# Side-chain substitutions in a nanobody designed against FliS

A glutamate stands out from the largely hydrophobic helical surface that this nanobody is designed to cover. It belongs to the target, the bacterial flagellar secretion chaperone FliS. All structures and outcomes here are computed, and every statement about binding rests on a prediction with no measurement behind it.

Target sequence: MVPTQQYQKVQVMTADKVRLIIMLYEGVMNFNKRAQMAIEAGDIDQRNKWINKSMAIVSELNDALNMEVGGEVASNLRRLYFYVMTRLTEANVRNDAAQLDVVNRIMGELKAGWEGIASENSAAHRQEKRPDGAGIHYGV

Starting nanobody: QVQLVESGGGLVQPGRSLRLSCAASGYTSRINIMAWYRQAPGKQRELVASIISSVLTNYADSVKGRFTISRDNGKNTVYLQMNSLKPEDTAVYYCNVDTPKYWGQGTQVTVSS

Numbering runs sequentially along each chain and follows no antibody scheme. Each variant is built from, and compared with, the best design so far.

## 1. I52->Y/V55->L

In the binder's CDR2 loop, I52 rests on target M23 and L24, and V55 on target F31, K53 and I57. Once I52->Y/V55->L is in the sequence, predicted affinity is lower. The variant has no reliable modelled placement. Both side chains grow, and either may crowd the helices.

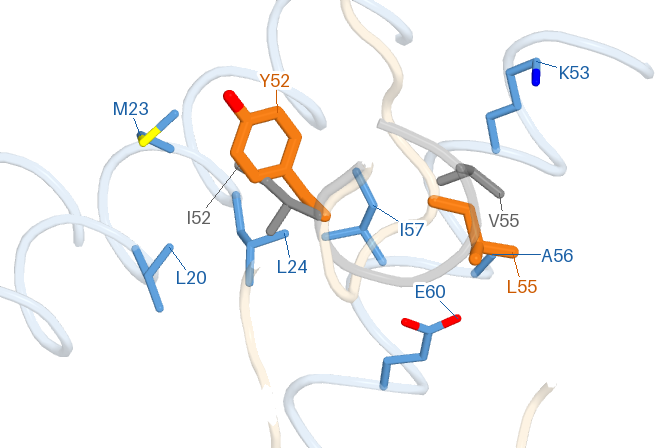
I52->Y/V55->L is laid onto the earlier pose near target M23, L24 and I57, with old side chains gray, new ones orange and target residues blue. Here and below, any dashes link polar atoms that lie close in one sampled model; some don't hold up in repeat predictions, and the text doesn't count them.

## 2. R30->Y/L56->E

Binder R30, in CDR1, touches target M67, while L56, in CDR2, lies against target L24, G27 and F31. Given R30->Y/L56->E, the variant is expected to fall short of the starting design in binding. Its position is uncertain. A carboxylate on a nonpolar patch is a plausible cost, although the tyrosine may contribute.

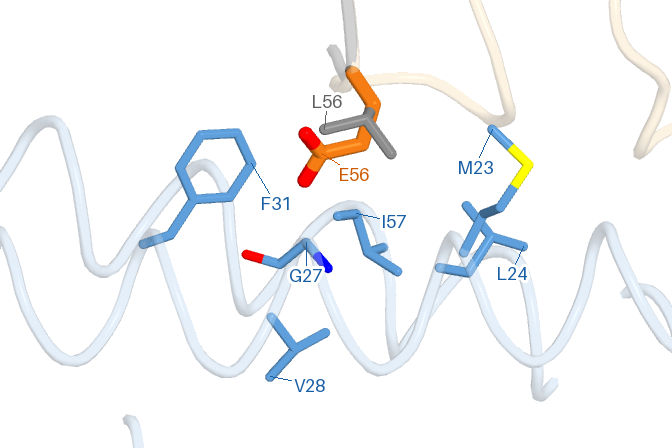
L56->E is overlaid on the earlier pose beside target L24, G27 and F31.

## 3. S29->D/S53->D

Binder S29 (CDR1) hydrogen-bonds to target K17 and E68, and S53 (CDR2) to target E60. S29->D/S53->D is predicted to reduce affinity. No dependable pose emerges. Each aspartate would face a glutamate, which suggests charge repulsion. The starting design is kept.

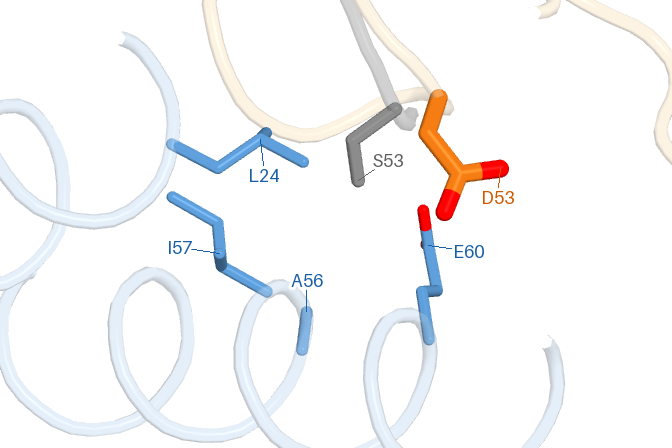
S53->D is overlaid on the earlier pose near target A56, I57 and E60.

## 4. N32->V/I33->R

In CDR1, binder N32 only grazes target L20, whereas I33 packs against it. The predicted outcome of N32->V/I33->R for engagement of the target is a large improvement, and this becomes the best design so far.

Both new residues make only glancing contact with L20, but binder I31 now reaches target Y138. These contacts hardly explain so large a gain. The pair may reposition CDR1, and neither substitution can be credited alone.

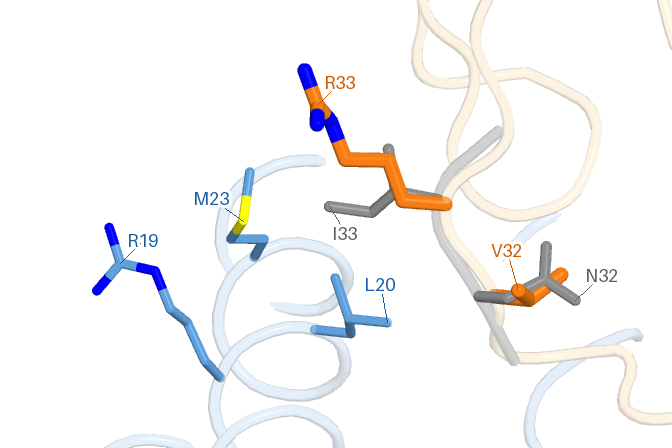
N32->V/I33->R is shown with target R19, L20 and M23.

## 5. M34->S/S53->A

Binder M34, in CDR1, has no lasting target contact, and S53 hydrogen-bonds to target E60. With M34->S/S53->A installed, the nanobody is predicted to be a superior binder, and both substitutions are carried forward.

S34 stays off the interface, while A53 packs against E60. Binder R30 gains a salt bridge to E60 and contact with target A64, and binder V55 picks up target A56. The serine's hydrogen bond thus appears dispensable, perhaps because other groups can satisfy the glutamate.

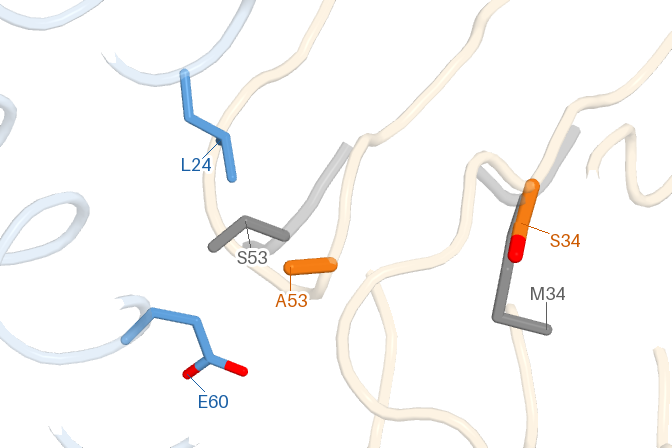
M34->S/S53->A is shown with target L24 and E60.

## 6. V32->L/V55->I

Binder V32 brushes target L20, and V55 sits against target A56, I57 and E60. Once V32->L/V55->I is in place, computed affinity is much lower. The nanobody cannot be placed with confidence. Each substitution adds just one carbon, suggesting that at least one position has little spare room.

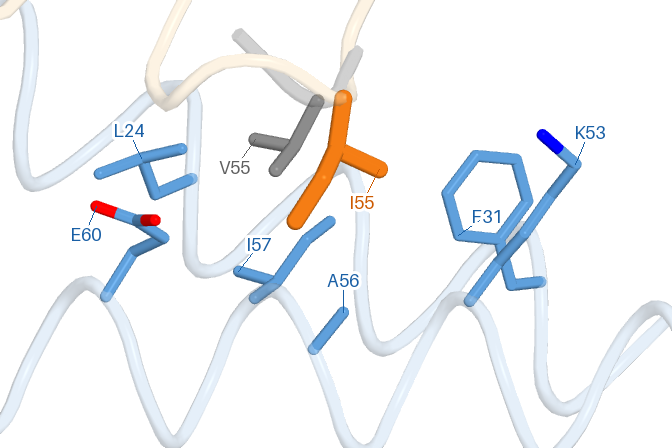
V55->I is shown among target F31, A56, I57 and E60.

## 7. R30->K/R33->P

Binder R30 forms a salt bridge with target E60 and touches target D63 and A64, while R33 now leans on target L20. Given R30->K/R33->P, the variant is expected to bind far more weakly than the best design so far. Its pose is unresolved. Lysine keeps the charge but has less reach, and proline removes a backbone hydrogen-bond donor and may distort CDR1.

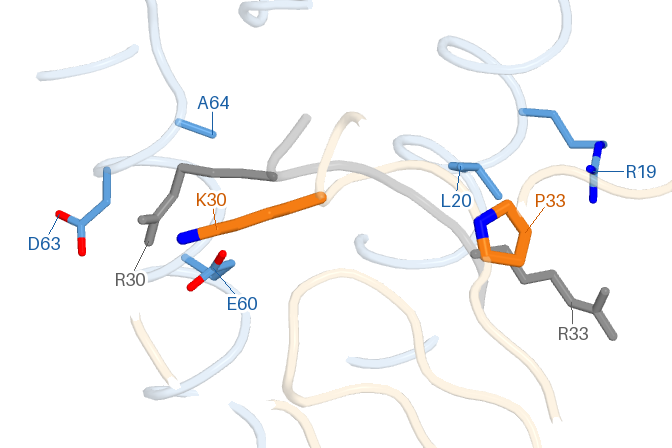
R30->K/R33->P is overlaid on the earlier pose near target L20, E60, D63 and A64.

## 8. S29->I/S54->D

Binder S29 hydrogen-bonds to target K17, and S54, in CDR2, to target E60. S29->I/S54->D is predicted to reduce affinity sharply. No trustworthy complex results. The aspartate is a likely culprit, since it swaps a donor to E60 for a like charge, but its effect is not isolated.

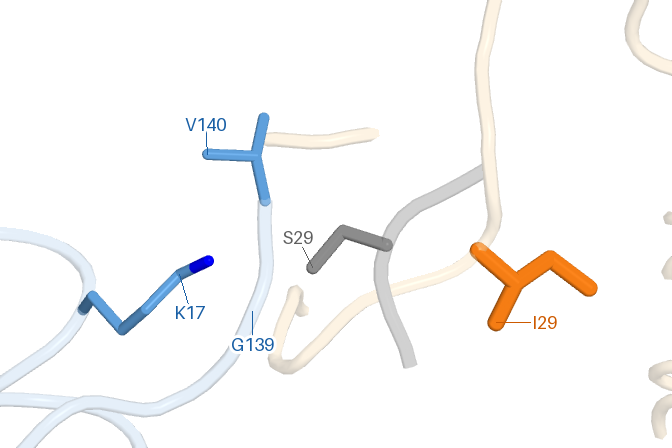
S29->I is overlaid on the earlier pose near target K17, G139 and V140.

## 9. S29->F/P100->E

Binder S29 still hydrogen-bonds to target K17, while P100, in CDR3, has no persistent target contact. For S29->F/P100->E, the predicted outcome is improved engagement, making this the best design so far.

Neither new residue steadily touches the target. Binder I31 gains target L24, and S54 adds a backbone hydrogen bond to target E60. Meanwhile, binder R30 loses its E60 salt bridge and its contact with target A64, and binder V55 leaves E60. The benefit seems indirect, possibly a reseating of the loops.

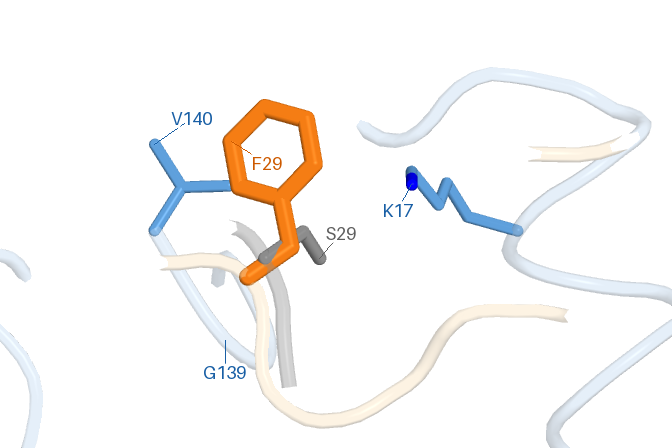
S29->F is shown with target K17, G139 and V140.

## 10. V55->L/L56->Y

Binder V55 contacts target A56 and I57, and binder L56 covers target M23, L24 and F31. With V55->L/L56->Y installed, the nanobody is expected to be a far inferior binder. Its placement is unreliable. Enlarging adjacent side chains may prevent CDR2 from settling against the helices.

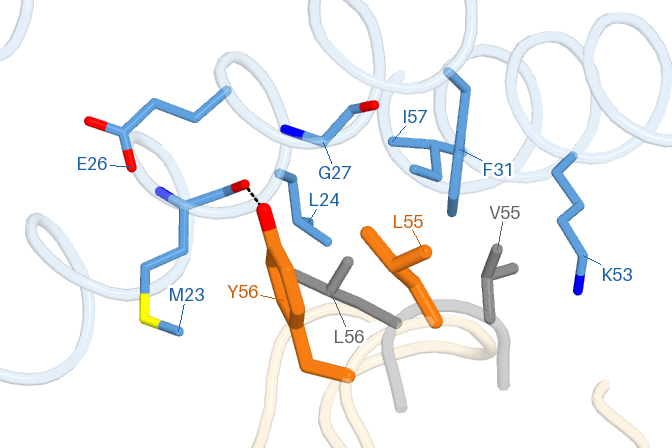
V55->L/L56->Y is shown with target M23, L24, F31 and I57.

## 11. F29->T/I31->L

Binder F29 makes no steady contact, whereas I31, in CDR1, nestles among target L24, A64 and Y138. Once F29->T/I31->L is introduced, predicted affinity is far lower.

T29 also stays clear of the target. L31 keeps A64 and Y138 but loses L24, and the backbone hydrogen bond from binder S54 to target E60 disappears. Leucine branches farther from the backbone than isoleucine and may fit less well, though loss of F29 could also matter.

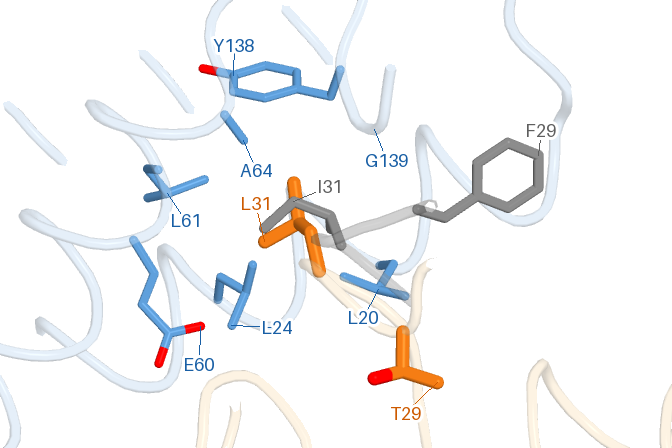
F29->T/I31->L is shown with target L24, A64 and Y138.

## 12. I31->L/V32->S

Binder I31 packs against target L24, A64 and Y138, and V32 skims target K17 and L20. Given I31->L/V32->S, the variant is expected to fall far short of the best design so far in binding.

L31 again loses L24, this time adding target L61 and a backbone hydrogen bond to K17, while S32 remains peripheral. Binder framework residue R71 gains a salt bridge to target E60, but binder S54 loses its hydrogen bonds there and binder V55 leaves target A56. The recurring loss points to a preference for isoleucine, although I31->L is never tested alone.

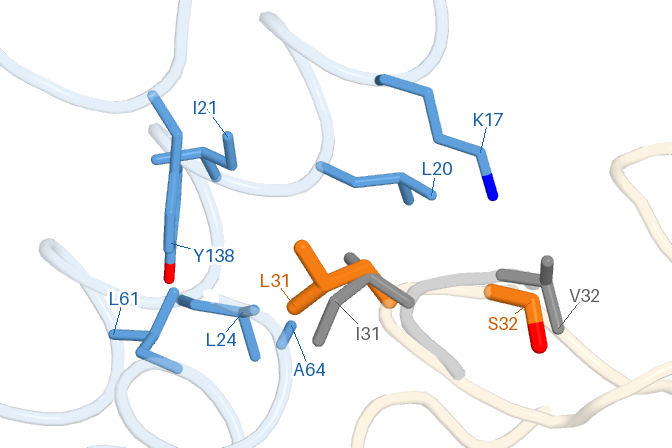
I31->L/V32->S is shown with target K17, L24, L61, A64 and Y138.

## 13. F29->S/L56->R

Binder F29 lacks a stable partner, and L56 rests on target M23, L24 and F31. F29->S/L56->R is predicted to weaken binding greatly.

The restored S29 hydrogen-bonds to target K17 and E68. R56 hydrogen-bonds to the backbone of M23 and touches target G27, but gives up L24 and F31. Binder S54 loses its backbone bond to target E60. The new polar contacts apparently cannot make up for these losses.

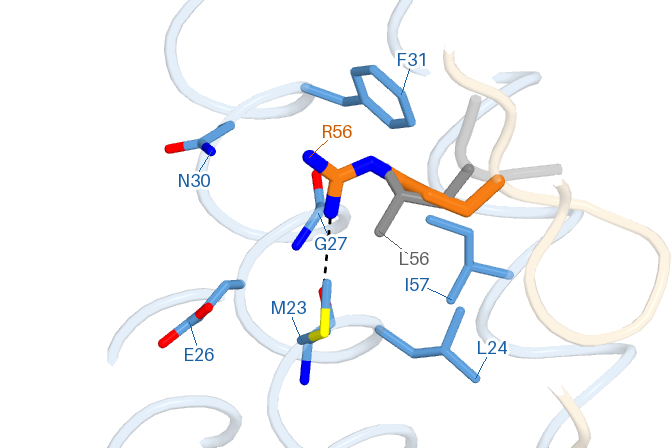
L56->R is shown with target M23, L24, G27 and F31.

## 14. I52->V/L56->G

Binder I52 lies on target L20, M23 and L24, beside binder L56 on target M23, L24 and F31. The computed outcome of I52->V/L56->G is a large loss of engagement. No pose is well supported. Both substitutions remove nonpolar surface from the same patch, and glycine may also loosen the loop.

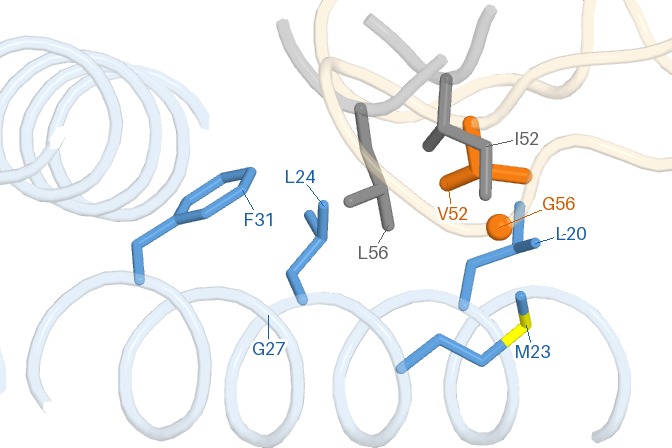
I52->V/L56->G is shown with target L20, M23, L24 and F31.

## 15. S54->T/L56->F

Binder S54 hydrogen-bonds to target E60 through its backbone and side chain, and L56 contacts target M23, L24 and F31. With S54->T/L56->F installed, the nanobody is predicted to be a much poorer binder. Its orientation is uncertain. The hydroxyl and the hydrophobic character are both retained, so added bulk is a likely problem.

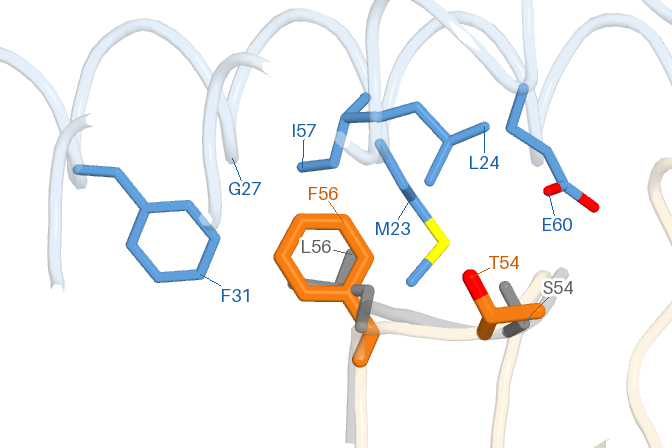
S54->T/L56->F is shown with target M23, L24, F31 and E60.

## 16. I52->D/V55->L

Binder I52 covers target L20, M23 and L24, and V55 meets target A56 and I57. Once I52->D/V55->L is in the sequence, expected affinity is much lower. The complex is poorly defined. Burying an aspartate against nonpolar residues is probably costly, and V55->L has also featured in other losing variants.

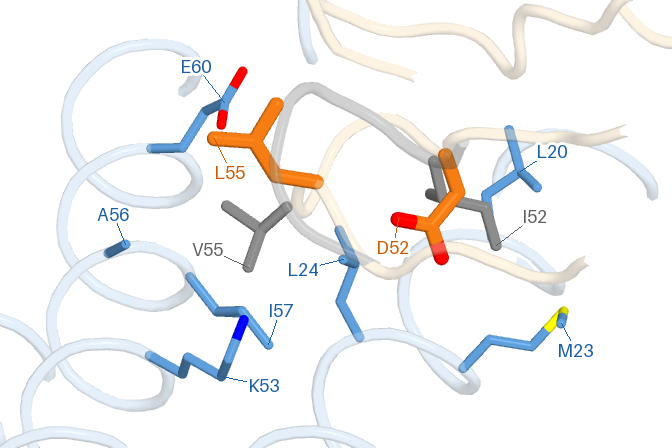
I52->D/V55->L is overlaid on the earlier pose near target L20, M23, L24 and I57.

## 17. F29->R/D98->S

Binder F29 has no regular contact, while D98, in CDR3, forms a salt bridge with target K17. Given F29->R/D98->S, the variant is expected to bind far less well than the best design so far. It finds no convincing pose. Removing the lysine's partner while adding a positive charge nearby plausibly makes this region repulsive.

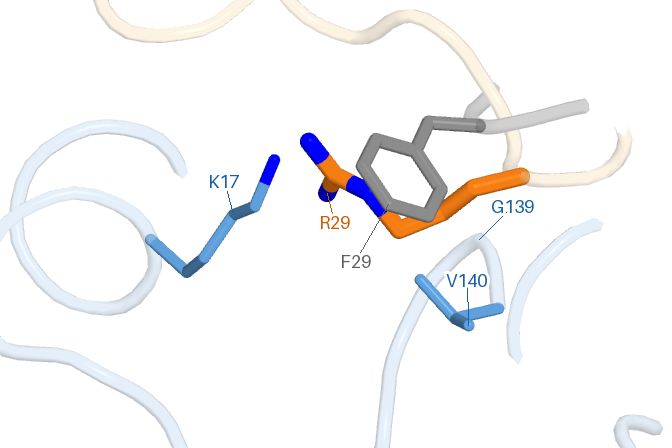
F29->R is overlaid on the earlier pose near target K17, G139 and V140.

## 18. I31->P/L56->I

Binder I31 contacts target L24, A64 and Y138, and binder L56 meets target M23, L24 and F31. I31->P/L56->I is predicted to reduce affinity steeply. No reliable placement is obtained. Proline shortens a packing side chain and constrains CDR1, while isoleucine's different branching may not suit the leucine's site.

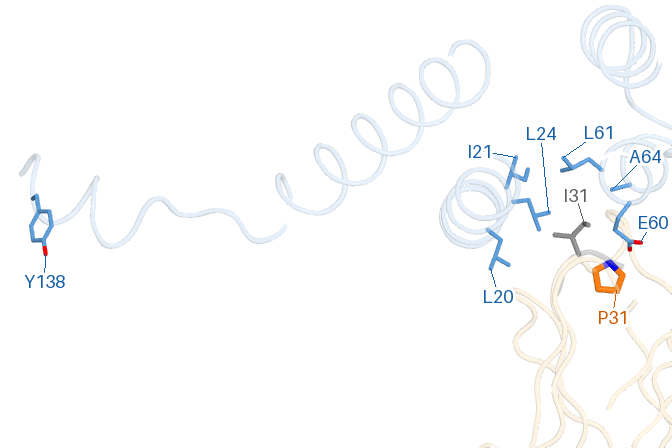
I31->P is shown with target L24, L61, A64 and Y138.

## The best design and what FliS favors

Variant 9 is the best overall, carrying S29->F/N32->V/I33->R/M34->S/S53->A/P100->E. It is predicted to bind far better than the starting design, with moderate confidence in the modelled interface.

Final nanobody: QVQLVESGGGLVQPGRSLRLSCAASGYTFRIVRSAWYRQAPGKQRELVASIIASVLTNYADSVKGRFTISRDNGKNTVYLQMNSLKPEDTAVYYCNVDTEKYWGQGTQVTVSS

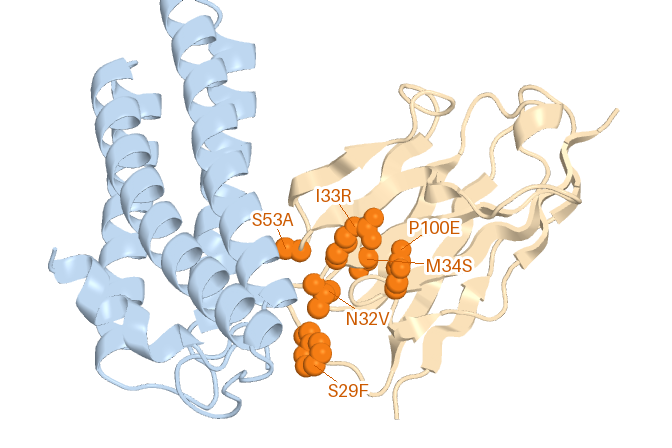
The final complex shows the target in pale blue and the binder in pale orange, with side chains that differ from the start as orange spheres.

The predictions favor closely fitted aliphatic side chains on the FliS helices. Binder I31, I52 and L56 converge on target L24, with I31 extending to target A64 and Y138, I52 to target L20 and M23, and L56 to target M23 and F31. Binder V55 covers target A56 and I57. Every variant altering these binder positions fares worse, even with conservative replacements, although each carries a second substitution.

Around this core, the predictions favor neutral hydrogen-bond donors for target E60, supplied by binder S54 and framework N73, with a small A53 alongside. Target K17 pairs with an acid, binder D98. At the margins, binder R33 rests on target L20 and binder R30 on target G139. The gains come from paired changes at the edge of the interface or outside it, and the contacts explain them only in part.

The changes to avoid, according to these predictions, are charges on the hydrophobic patch, acids facing target E60, proline in the contacting stretch of CDR1, and reshaping of the core side chains, even when that brings new polar bonds.